Q: The target is dihydrofolate reductase from Verrucomicrobiota, with this sequence: MLTNEPSDVAAEAAVRPADGQVPNPDRLHWKAVAAVSLNRVIGRHNQIPWYLPEDFRWFKQLTNGGTLVMGRRTFESIGRVLPGRQTVVLSRAGFSHPSAMVARSLDEVAQMSLPEPVFICGGAEIYRIALPRCAELYLTRVKRIIRDGDAFFPPFEDDFELVETLRDEEQFAILHYRNRRLGTGAPPTA

The starting antibody Fv, numbered sequentially along each chain, is: VH: QVHLQQSGAELLRPGTSVKMSCKASGYTFTGHYMGWTKQRPGHGLEWIGDINPGDGYSNYNEKFKGKATLTADKSSSTAYMQFSSLTSEDSAIYYCARMEWVDFGSRVMDYWGQGTSVTVSS VL: DIILTQDELSNPVTSGESVSISCRSSKSLTDSDGTTLLNWFLQRPGQSPQLLIYLASNRASGVSDRFSGSGSGTDFTLEISRVKAEDVGVYYCQQSYTIKWTFGGGTKLEIK

A: Every structure and binding outcome here is a computational prediction, and none comes from an assay.

Q: The first trial pairs H:D55->W, in heavy-chain CDR-H2, with L:T98->Y, in light-chain CDR-L3. What is the predicted effect on binding?

A: Decline. H:D55 forms a salt bridge with the target's R44, while L:T98 only grazes P53 and E54 (unprefixed residues are always the target's). The variant cannot be docked with confidence, so its contacts are unknown. Lost charge pairing or added bulk could be responsible. The starting design remains the reference, the best so far.

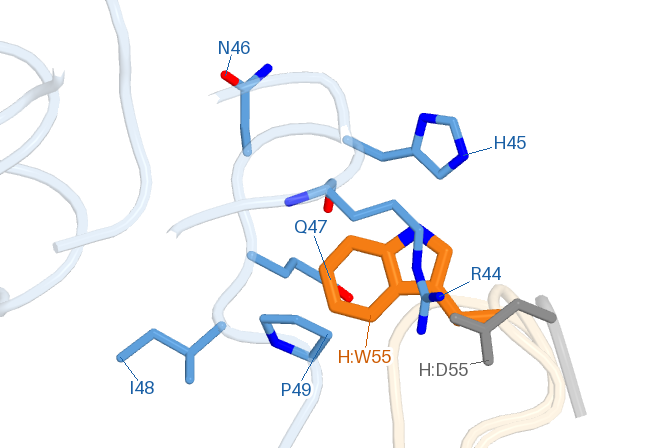
H:D55->W near target R44 and H45 through P49, with the variant overlaid on the earlier pose, the old side chain gray, the new one orange and the target's residues blue. Throughout, dashed lines are the polar contacts of just the one model drawn; a bond that most other predictions lack is treated as absent in the text.

Q: Do H:D103->S and H:R107->I, both in CDR-H3, improve the fit to the target?

A: No, predicted binding is about unchanged. H:D103 gives up its salt bridge with R80, and the serine merely brushes Y51 and F56. H:R107 rests against Y51, whereas the isoleucine lies against R80. The binder also adopts a different pose, which may offset the losses. Neither substitution is kept.

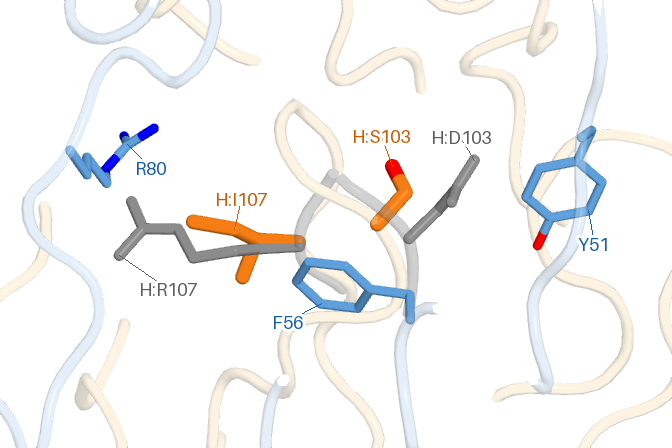
H:D103->S and H:R107->I with target Y51, F56 and R80, the old binder overlaid on the new pose.

Q: Does L:T35->D, in CDR-L1, leave binding intact?

A: Yes, and predicted binding improves greatly. The threonine hardly reaches K60, but the aspartate forms salt bridges with K60 and R80. Nearby, L:D33 switches its salt bridge from K60 to R85. The likely benefit is extra negative charge facing a cluster of positive side chains. This variant becomes the reference.

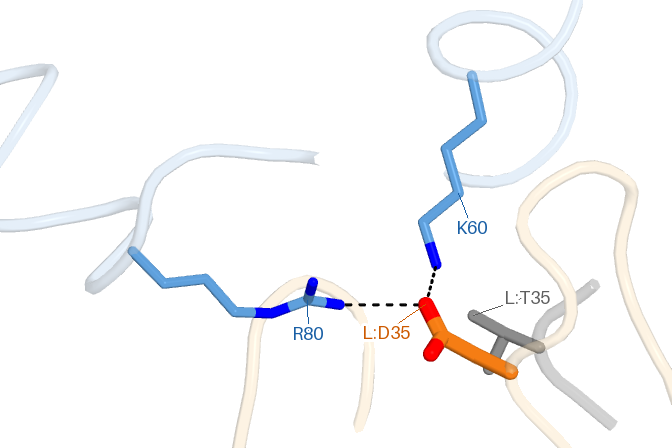
L:T35->D with target K60 and R80.

Q: Does combining H:N59->Q, in CDR-H2, with H:R107->L reduce binding?

A: Yes, it is predicted to. H:N59 has marginal contact with Q171, and H:R107 lies against Y51. In the variant the pose changes, with the glutamine skimming R80 and the leucine leaning on it. The rearranged interface may be less favorable, but neither substitution can be singled out. The reference stays.

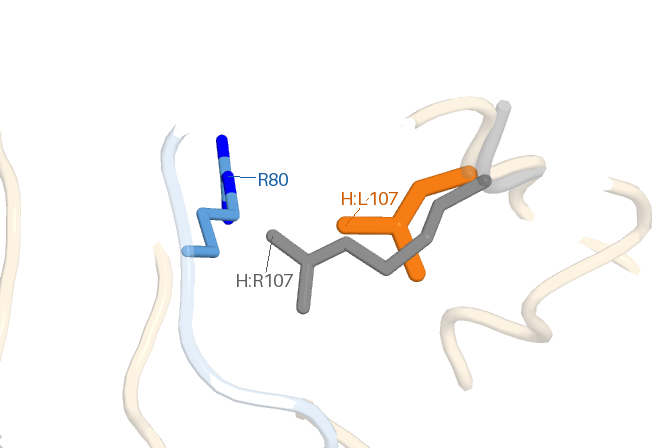
H:R107->L with target R80, the old binder overlaid on the new pose.

Q: Is the variant with L:S32->I, in CDR-L1, and L:I99->D, in CDR-L3, a stronger binder?

A: Yes, it is predicted to be stronger. Where the serine only brushes K60 and Q61, the isoleucine nestles against both and against N64. The aspartate keeps the old contact with P53 and adds a hydrogen bond to Q171. Elsewhere, H:D55 pairs with R144, and L:D33 regains its salt bridge with K60 and meets P83. Fuller nonpolar contact and the new hydrogen bond could each help, and both substitutions enter the reference.

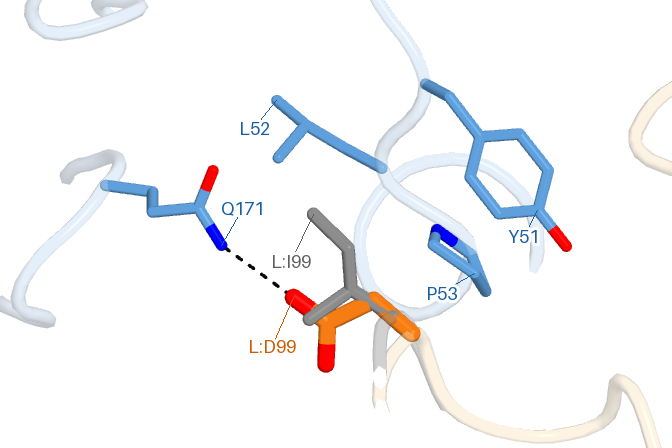
L:I99->D with target Y51, L52, P53 and Q171.

Q: What does the model expect of H:D103->H?

A: Decline. Histidine still touches R80 but loses the salt bridge. H:W101 also loses its packing with Y51, L:W101 its hydrogen bond to Y51, and L:I32 its contact with Q61. Since serine here was tolerated alongside H:R107->I, lost charge may not be the whole explanation, and the larger ring may disturb its surroundings. The aspartate stays.

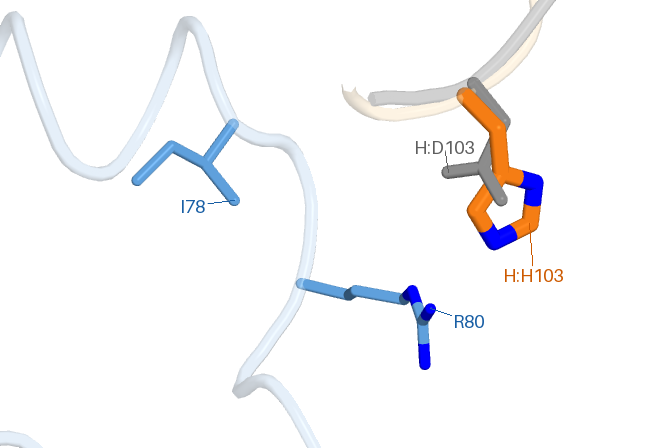
H:D103->H with target I78 and R80.

Q: Do H:G31->R, in CDR-H1, and H:N52->D, in CDR-H2, make the interface more complementary?

A: Yes, predicted binding improves. The glycine scarcely meets Q47, whereas the arginine lies along H45 and hydrogen bonds to its backbone. H:N52 only skims R44 and P49, but the aspartate forms salt bridges with R44 and R144, suiting this second positive patch. H:Y57 gains a hydrogen bond to Q171, while H:D55 loses its bridge to R44 and H:W101 its packing with Y51. Both substitutions are carried forward.

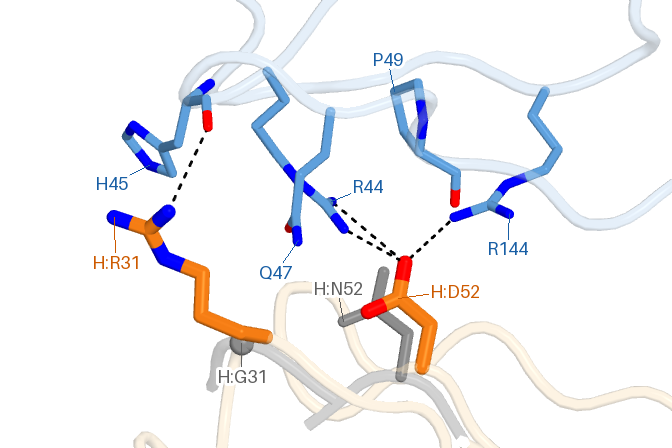
H:N52->D and H:G31->R with target R44, H45, Q47, P49 and R144.

Q: Does binding survive H:R31->S?

A: Yes, it is predicted to be essentially untouched. The contact and hydrogen bond with H45 disappear, and the serine just grazes Q47. The arginine therefore seems to add little, which suggests that H:N52->D supplies most of the previous gain. The reference keeps H:R31.

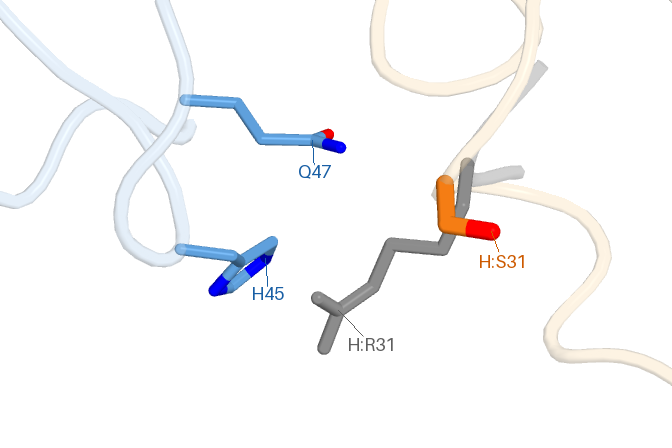
H:R31->S with target H45 and Q47.

Q: Do L:I32->W and L:D99->Y weaken binding?

A: Yes, the prediction is weaker binding. Tryptophan retains Q61 but loses the isoleucine's contacts with K60 and N64. Tyrosine sits against Y51, P53 and Q171 without the aspartate's hydrogen bond to Q171. H:N59 replaces H:Y57 in bonding to Q171, and H:W101 returns to Y51. Either ring may be a poor fit, and both are discarded.

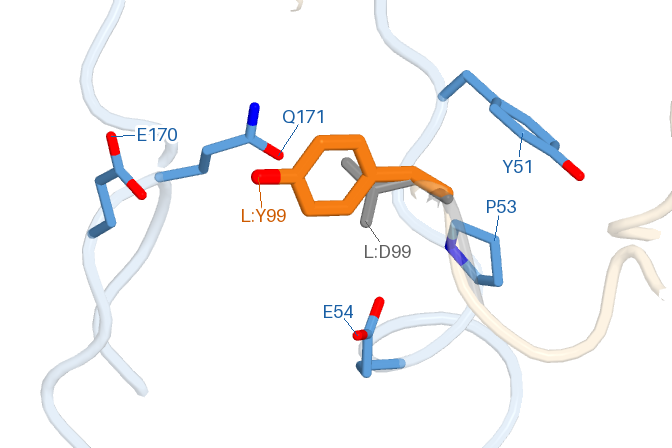
L:D99->Y with target Y51, P53, E54, E170 and Q171.

Q: Does H:G105->L, in CDR-H3, give a stronger binder?

A: No, it is expected to bind about as well. Glycine is only just in reach of Y51 and F56, while leucine presses against F56 and K60. H:W101 gains contact with Y51, but H:F104 loses F56 and L:W101 loses its hydrogen bond to Y51. The leucine appears to trade one set of contacts for another, and the reference stands.

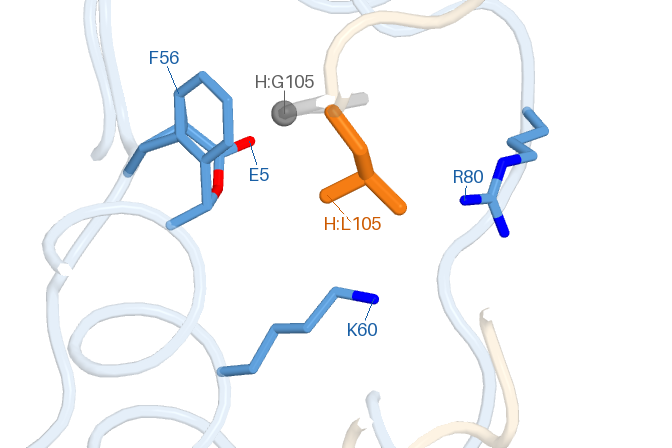
H:G105->L with target E5, F56, K60 and R80.

Q: What verdict describes the predicted effect of L:I32->L with L:Y97->D, in CDR-L3?

A: Decline. Leucine keeps Q61 and N64 but loses K60. L:Y97 lies against R57 and hydrogen bonds to it through both side chain and backbone. The aspartate keeps the backbone bond and makes a salt bridge, but the ring's packing is gone, as is that of L:D31 with R57. A charge pair may not replace that snug contact, though the leucine could equally be responsible. Neither is kept.

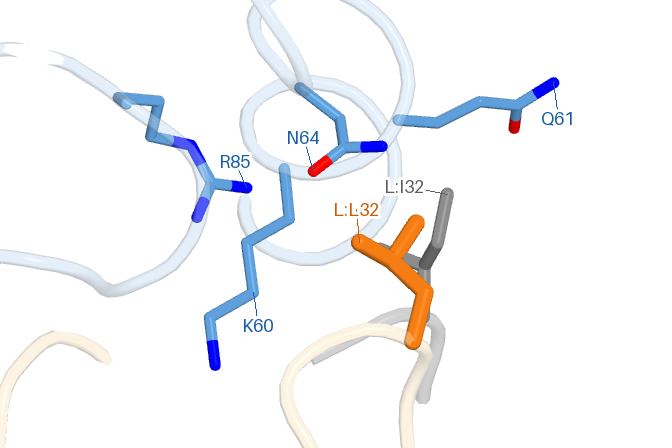
L:I32->L with target K60, Q61, N64 and R85.

Q: Do H:W101->Y, in CDR-H3, and L:D33->W, in CDR-L1, improve complementarity?

A: No, predicted binding worsens sharply. H:W101 sits loosely near I48, F56 and S77, and the tyrosine just as loosely near Q47, I48 and S77. L:W33 lies against K60, P83 and R85 and hydrogen bonds to the K60 backbone, but the aspartate's salt bridges with K60 and R85 are lost. Replacing an acid with a bulky ring in this positive patch is the likelier cause, though it is not isolated. The reference is unchanged.

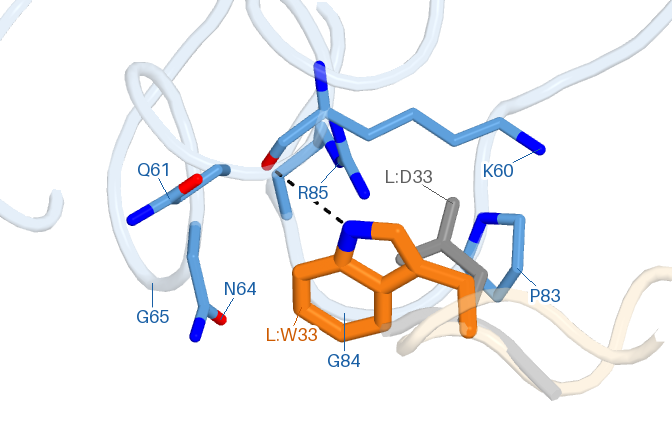
L:D33->W with target K60, Q61, N64, G65, P83, G84 and R85.

Q: Does H:W101->Y with L:D99->Q leave binding intact?

A: Yes, predicted binding is much the same. This time the tyrosine hydrogen bonds to the backbone of S77 and I78. The glutamine stays against P53 and swaps the aspartate's bond to Q171 for one to the Y51 backbone, while H:N59 picks up Q171. Tolerance of the tyrosine here points further to L:D33->W as the cause of the preceding drop. Neither substitution is adopted.

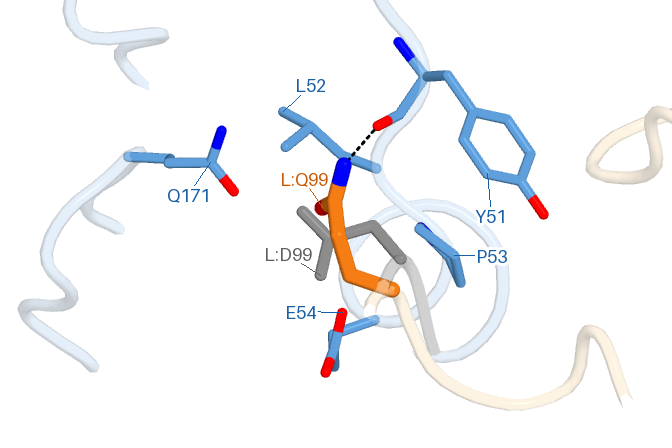
L:D99->Q with target Y51, L52, P53, E54 and Q171.

Q: Do H:D103->S and H:R107->M reduce binding?

A: No, binding is predicted to hold. Serine loses the salt bridge and only grazes R80. Methionine lies against Y51 as the arginine does, and H:W101 joins it there. A long uncharged side chain seems able to serve at H:107, and the H:D103 bridge again looks dispensable in such a pair. The reference stays.

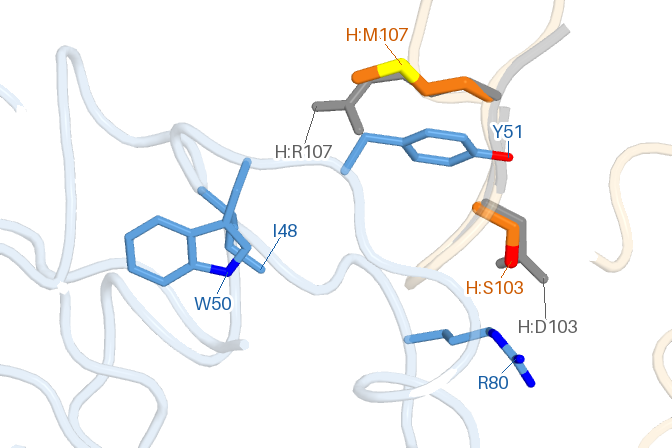
H:R107->M and H:D103->S with target I48, W50, Y51 and R80.

Q: Which design is best overall?

A: The one carrying L:T35->D, L:S32->I, L:I99->D, H:G31->R and H:N52->D. It is predicted to bind far better than the start, with a confidently modelled interface. Its sequence is: VH: QVHLQQSGAELLRPGTSVKMSCKASGYTFTRHYMGWTKQRPGHGLEWIGDIDPGDGYSNYNEKFKGKATLTADKSSSTAYMQFSSLTSEDSAIYYCARMEWVDFGSRVMDYWGQGTSVTVSS VL: DIILTQDELSNPVTSGESVSISCRSSKSLTDIDGDTLLNWFLQRPGQSPQLLIYLASNRASGVSDRFSGSGSGTDFTLEISRVKAEDVGVYYCQQSYTDKWTFGGGTKLEIK

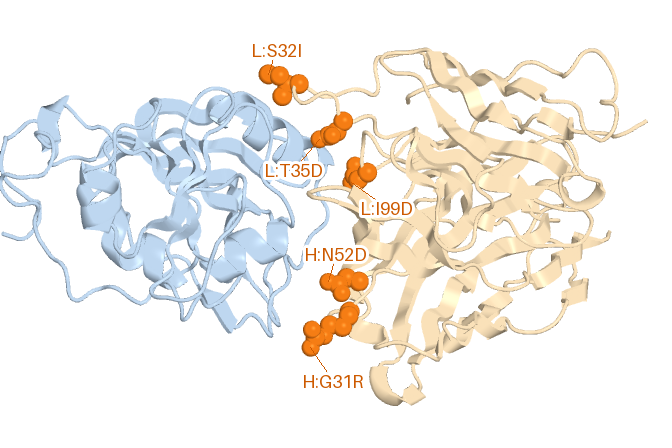
The whole final complex, with the target pale blue, the binder pale orange and side chains that differ from the start as orange spheres.

Q: What does this target want from a binder?

A: The predictions favor acidic side chains facing its positive patches. L:D31, L:D33 and L:D35 engage the one formed by K60, R80 and R85, with L:D35 the clearest single gain. H:D52 and H:D55 engage the other, at R44 and R144.

The modelled interface also rests on close packing, with L:I32 against K60, Q61 and N64, L:Y97 against R57, and L:W101 against Y51. H:F104 sits among F56, F59, K60, I78 and L82, though no trial changes it. A polar residue, aspartate or glutamine, suits L:99 beside P53, while H:31 and H:105 accept small or larger side chains.

The predictions disfavor histidine at H:103 and, judging from paired substitutions, large rings at L:32, L:33, L:99 and H:55, or leucine at L:32 together with aspartate at L:97. Added bulk or a new salt bridge is not enough by itself, and seems most useful when the existing packing and charge pairing largely survive.